Student: The target is an O-methyltransferase from Bacteroidales, possibly a single domain of it, and the binder is a 75-residue minibinder.

Target sequence: MARPHRVLELGTFSGYSALCLAEGLASEADEVHTVEIDDEAEPFIRGWFDRSPLGKRIRLHIGDAFDVVPQISTEPWDMVYIDANKRHYVGYLDMILPLMSPGGYIIADNTLWSGKVADDEALRHDPQARGVAEFNERVARDPRLETVILPLRDGLSLIRVVPA

Starting binder: GKRRILRKLKKILRLLENSDDEEALKEARELLDEAAKEIEEEYDKAESEKDFAKIKALKKIYVIYFIMYLDKKNN

Folding the sequences together gives this model.
Amino acid sequence: MARPHRVLELGTFSGYSALCLAEGLASEADEVHTVEIDDEAEPFIRGWFDRSPLGKRIRLHIGDAFDVVPQISTEPWDMVYIDANKRHYVGYLDMILPLMSPGGYIIADNTLWSGKVADDEALRHDPQARGVAEFNERVARDPRLETVILPLRDGLSLIRVVPA
Amino acid sequence: GKRRILRKLKKILRLLENSDDEEALKEARELLDEAAKEIEEEYDKAESEKDFAKIKALKKIYVIYFIMYLDKKNN
Repeated sequence: MARPHRVLELGTFSGYSALCLAEGLASEADEVHTVEIDDEAEPFIRGWFDRSPLGKRIRLHIGDAFDVVPQISTEPWDMVYIDANKRHYVGYLDMILPLMSPGGYIIADNTLWSGKVADDEALRHDPQARGVAEFNERVARDPRLETVILPLRDGLSLIRVVPA
Repeated sequence: GKRRILRKLKKILRLLENSDDEEALKEARELLDEAAKEIEEEYDKAESEKDFAKIKALKKIYVIYFIMYLDKKNN
């Protein structure tokens, strides 16, 4: 994939990362859509976007990703960055896969989770560890997906959707 | 720090956009590996929510450029 054209970010946080994703895009027509459930953060996030020329490329959506994403997925996604609640990673995967461009990428952060995904005690008591472990297993089994884990601190999974 | 990482990421982008030759790809990969290490070092030093937000943002740019590198190397 060349530089992505339509990018979706699940989890806006401060909004600074959405501006950086927009800076990475090739064209002024390219867009970053970012979804944040915390409506109290909205004025702060929009303040950042209003003060930057890149803010014009960013579409902020406030709400639950499971409600928002189906409404805004009018065209396929070239890249989806998952940086939200780890207990929902499988749910995000199931929602996003049919919405992806062929050859597009899903990026999931913290997929090694300091080894917790292989730790039976953590899996019993930590819903986030269970969510990531189940996500990793689902991705590994799916013949439509090719996965590379980058050597960053807690694992960063690059998941390519293989064209049919 | 963080400014050095951003400068490195911008150099990676220029290499990937302006050349298809093997030497440029080799240099881009070396810089990507260096940026990854520097990003991890910044996480180790981070003390504030603002620091973590900036480092996470740099990681997201890094990912875009690493994917561009992979696509160029495979084509």

What is the site like?

Tutor: It combines nonpolar strand residues such as M79, I107, L156 and L158, a helical stretch from Y16 to G24, and charged residues including R3, E9, D83, D109 and R153. The binder's third helix makes most of the contacts. All structures and outcomes here are computed predictions, not measurements.

Student: Each mutant is compared with the parent sequence, the best so far. What happens to the binder with E to K at position 17 and A to F at position 57?

Tutor: This mutant ranks lower. Binder E17 forms a salt bridge with target R3, and A57 rests against target Y16, S17 and C20. The mutant cannot be placed reliably, so its contacts are unknown. Charge repulsion or crowding by the ring could be responsible.

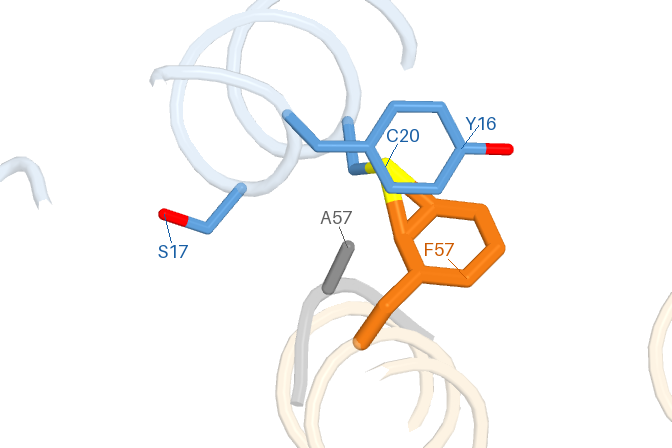
A to F at binder position 57 near target Y16, S17 and C20, with the old side chain gray, the new one orange and target residues blue. Each close-up shows one of several predicted models, with close polar atoms joined by dashes; the text counts only contacts that most of the models share.

Student: What about A to S at position 36 with V to I at position 63?

Tutor: The pair is expected to reduce affinity. Binder A36 only grazes target L152, while V63 sits against target I107 and L156. No dependable binding arrangement emerges. Isoleucine may be too bulky there, but the serine could also contribute.

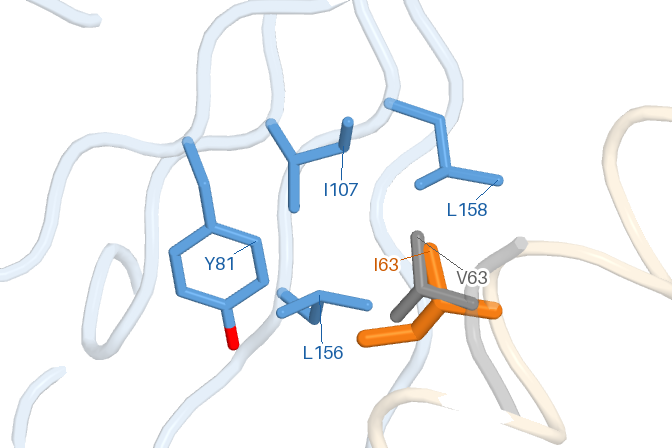
V to I at binder position 63, with target Y81, I107, L156 and L158.

Student: And K to Y at position 56 with K to L at position 60?

Tutor: That combination ranks lower. Both lysines form salt bridges with target D83, and binder K60 also pairs with target E9 and hydrogen-bonds to S17. The new complex is uncertain, but neither replacement is charged, so these acids would presumably lose their partners.

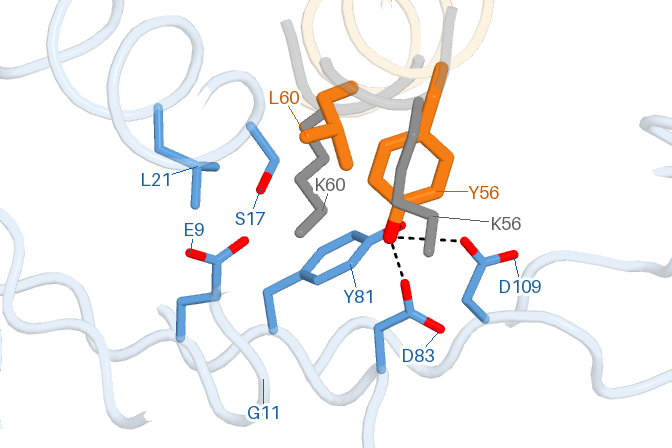
K to Y at binder position 56 and K to L at position 60, near target E9, S17, Y81 and D83.

Student: How does Y to F at position 43 fare?

Tutor: Predicted affinity is essentially unchanged. Both rings lie against target R153, which suggests that the tyrosine hydroxyl adds little.

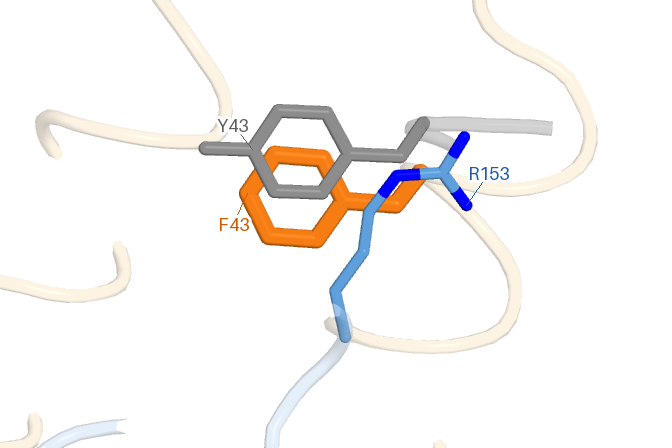
Y to F at binder position 43, beside target R153.

Student: Suppose we take L to S at position 13 and Y to L at position 43?

Tutor: The mutant ranks about level with the parent sequence. Binder position 13 trades packing against target R3 for a hydrogen bond to it. Binder L43 still touches target R153 and adds a hydrogen bond through its backbone, so an aromatic ring seems optional there.

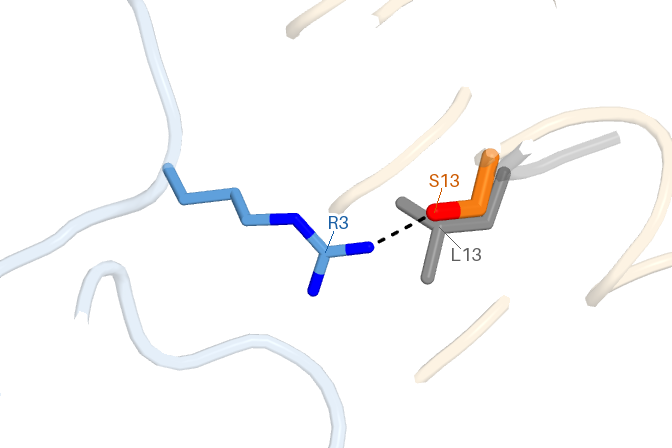
L to S at binder position 13, beside target R3.

Student: What does A to T at position 36 do?

Tutor: It leaves the ranking about the same. Threonine packs against target L152, which alanine hardly reaches, and binder K59 gains contact with target L156. Extra contact does not always improve a prediction.

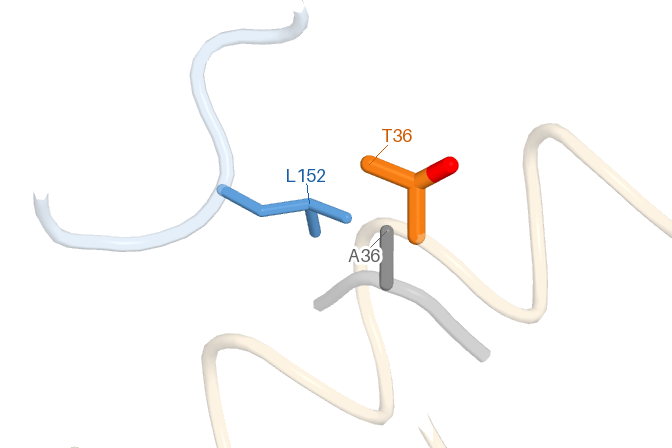
A to T at binder position 36, beside target L152.

Student: And Y to H at position 62?

Tutor: This substitution is expected to reduce affinity sharply. Binder Y62 lies against target L152, whereas the histidine mutant has no trustworthy placement. A smaller, more polar ring probably covers that leucine-rich surface poorly.

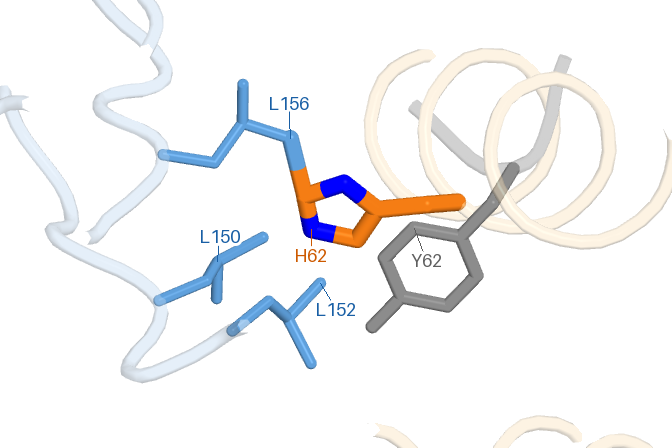
Y to H at binder position 62, with target L150, L152 and L156.

Student: What about K to T at position 54 with Y to L at position 65?

Tutor: Together they rank lower. Binder K54 leans on target Y16 and binder Y65 on target G24. Shorter side chains may not span those gaps, but the mutant's position is unresolved and neither substitution can be singled out.

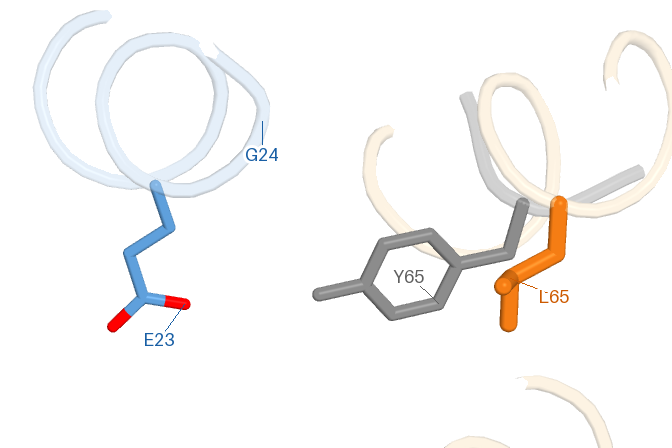
Y to L at binder position 65, near target E23 and G24.

Student: How about K to P at position 59?

Tutor: It ranks far lower. Binder K59 forms a salt bridge with target D109 and touches L152. Proline removes the charge and lacks the backbone NH that a helix uses for hydrogen bonding. Either could explain why no convincing complex is predicted.

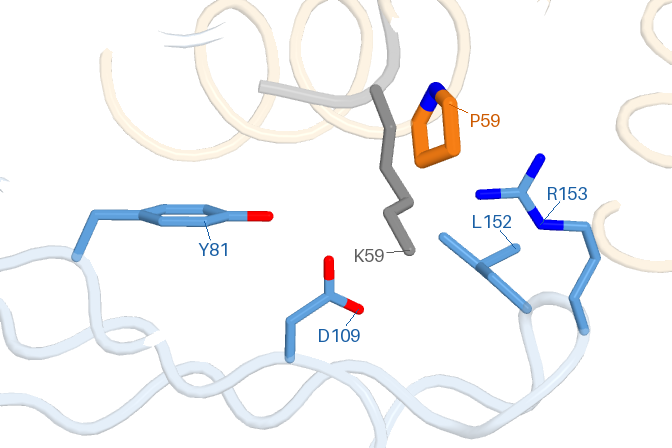
K to P at binder position 59, with target Y81, D109, L152 and R153.

Student: And A to P at position 53?

Tutor: Expected affinity hardly moves. Both residues just brush target S14 and Y16. Elsewhere, binder D71 loses its hydrogen bond to target Y105, while binder I67 gains contact with target M1. Position 53 is near the start of the third helix, where proline is generally easier to accommodate.

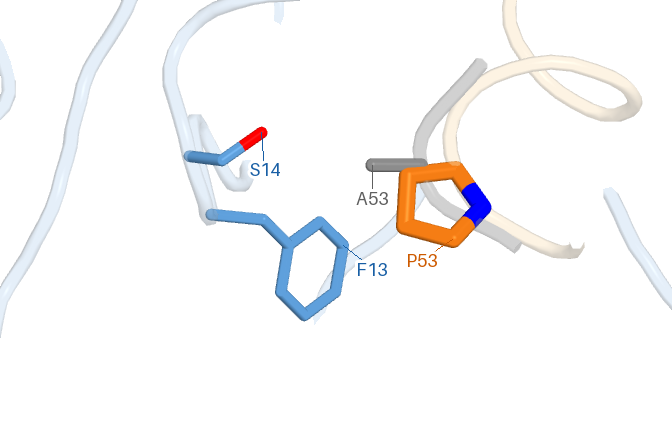
A to P at binder position 53, near target F13 and S14.

Student: What follows from I to F at position 67 and M to Y at position 68?

Tutor: This mutant is expected to reduce affinity. Binder I67 nestles against target Y105, I107 and L158, and binder M68 against target R3. The rings may not fit, although without a reliable structure that remains an inference.

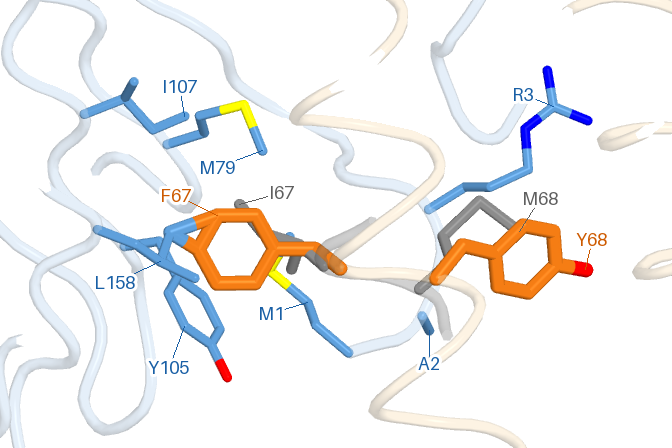
I to F at binder position 67 and M to Y at position 68, near target R3, Y105, I107 and L158.

Student: What about A to G at position 57?

Tutor: It ranks far higher and becomes the parent sequence. Alanine presses against target Y16, S17 and C20, while glycine scarcely touches them. Binder Y65 also loses contact with target G24. Glycine usually destabilizes a helix, but removing the methyl group may relieve crowding here. That would fit the lower rank of the mutant containing F57.

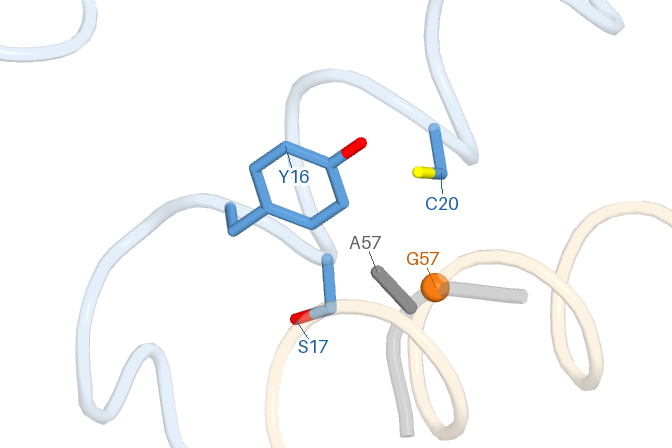
A to G at binder position 57, facing target Y16, S17 and C20.

Student: With G57 in place, how do E to K at position 40 and K to S at position 54 fare?

Tutor: They rank lower. Binder E40 touches target L152 and R153 and hydrogen-bonds to the R153 backbone, whereas K40 makes no lasting contact, perhaps repelled by the arginine. Binder S54 also largely loses touch with target Y16. Either loss could matter.

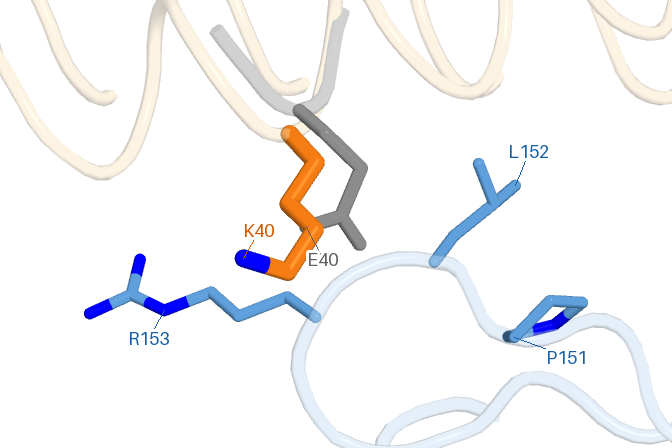
E to K at binder position 40, near target P151, L152 and R153.

Student: And V to A at position 63 with I to M at position 64?

Tutor: This pair is expected to enhance affinity, and both join the parent sequence. Alanine withdraws from target I107 and L156, leaving only light contact. Methionine keeps isoleucine's contacts with target L21, G24 and M79 and also reaches P4, while binder I67 gains packing against target L158. Less bulk beside a longer, flexible side chain may seat the helix better, but their contributions cannot be separated.

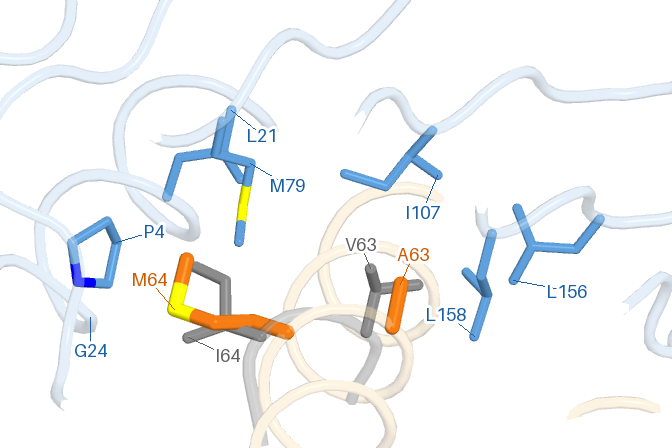
V to A at binder position 63 and I to M at position 64, with target P4, L21, M79, I107 and L156.

Student: What does L to P at position 58 do?

Tutor: The mutant ranks lower. Neither residue makes much contact with target C20, but binder K54 loses its packing against target Y16, and binder Y62 against target L150. Proline probably distorts the helix and displaces its neighbors.

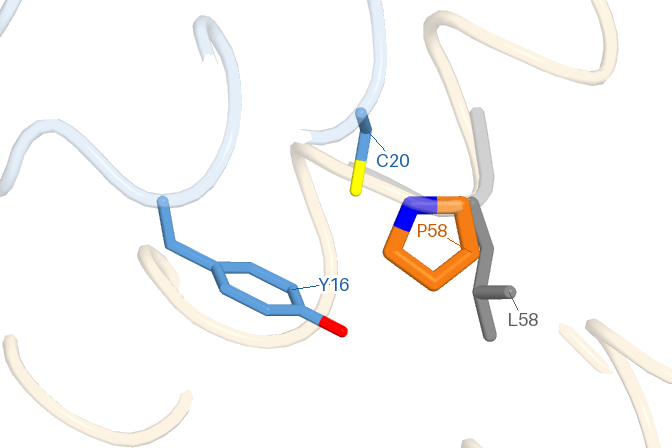
L to P at binder position 58, near target Y16 and C20.

Student: How about K to R at position 10 with I to M at position 61?

Tutor: They rank higher, so the parent sequence takes both. Binder K10 by now hardly reaches target E23, whereas arginine packs against it and forms a salt bridge. Binder M61 touches target C20, as isoleucine does, and binder L13 and E17 gain packing against target R3. The salt bridge is a plausible reason, though the methionine may help too.

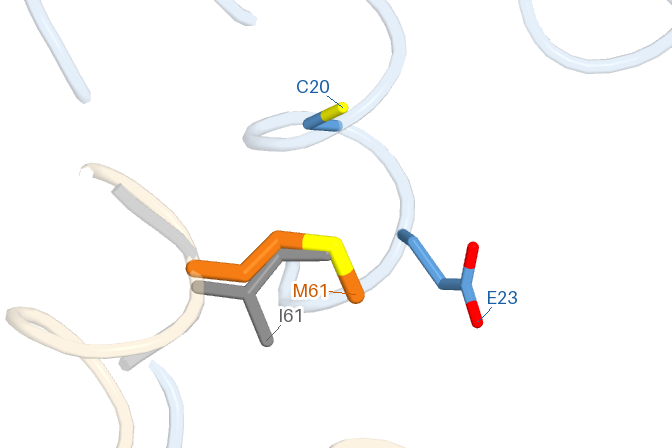
I to M at binder position 61, with target C20 and E23.

Student: And F to Y at position 52 with D to E at position 71?

Tutor: Predicted affinity stays about the same. Neither ring at binder position 52 has a persistent target contact. Binder E71 keeps the hydrogen bond to target Y105 and adds a salt bridge with R160, but loses aspartate's hydrogen bond to the target M1 backbone. These changes may offset each other, and neither substitution is kept.

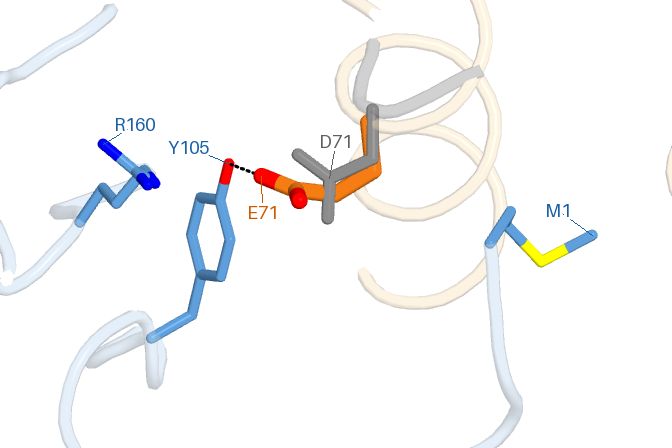
D to E at binder position 71, with target M1, Y105 and R160.

Student: Which design comes out best overall?

Tutor: The one carrying R10, G57, M61, A63 and M64. It ranks far higher than the starting binder, and its interface is predicted with confidence.

Final binder: GKRRILRKLRKILRLLENSDDEEALKEARELLDEAAKEIEEEYDKAESEKDFAKIKGLKKMYAMYFIMYLDKKNN

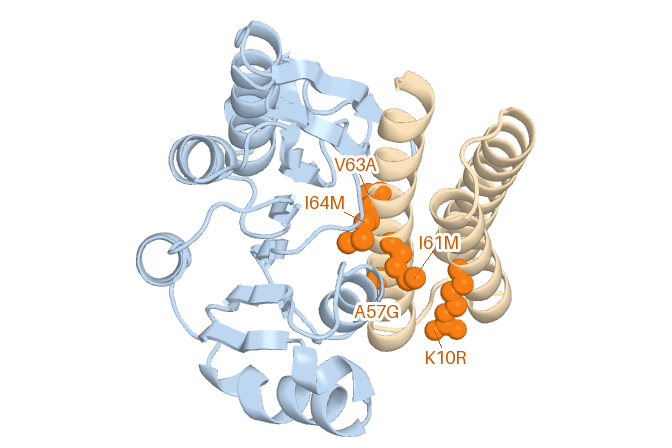
The whole final complex, with the target pale blue, the binder pale orange and side chains that differ from the start as orange spheres.

Student: So what does this target want from a binder?

Tutor: The predictions favor a closely fitted third helix, with glycine at binder position 57 facing target Y16, S17 and C20. They favor small A63 paired with flexible M64, and retain Y62, F66 and I67 over the nonpolar surface around target I107, L150, L152 and L158.

The favored design also matches charges. Binder K56, K59 and K60 meet the target's acidic cluster of E9, D83 and D109, binder E17 meets target R3, and binder E40 and D44 sit by target R153. Binder R10, favored together with M61, pairs with target E23.

The predictions argue against proline at binder positions 58 and 59 and histidine at 62. Less certainly, since these come from paired substitutions, they disfavor extra bulk at 57, 63, 67 and 68, shorter side chains at 54 and 65, and removing or reversing the charges at 17, 40, 56 and 60.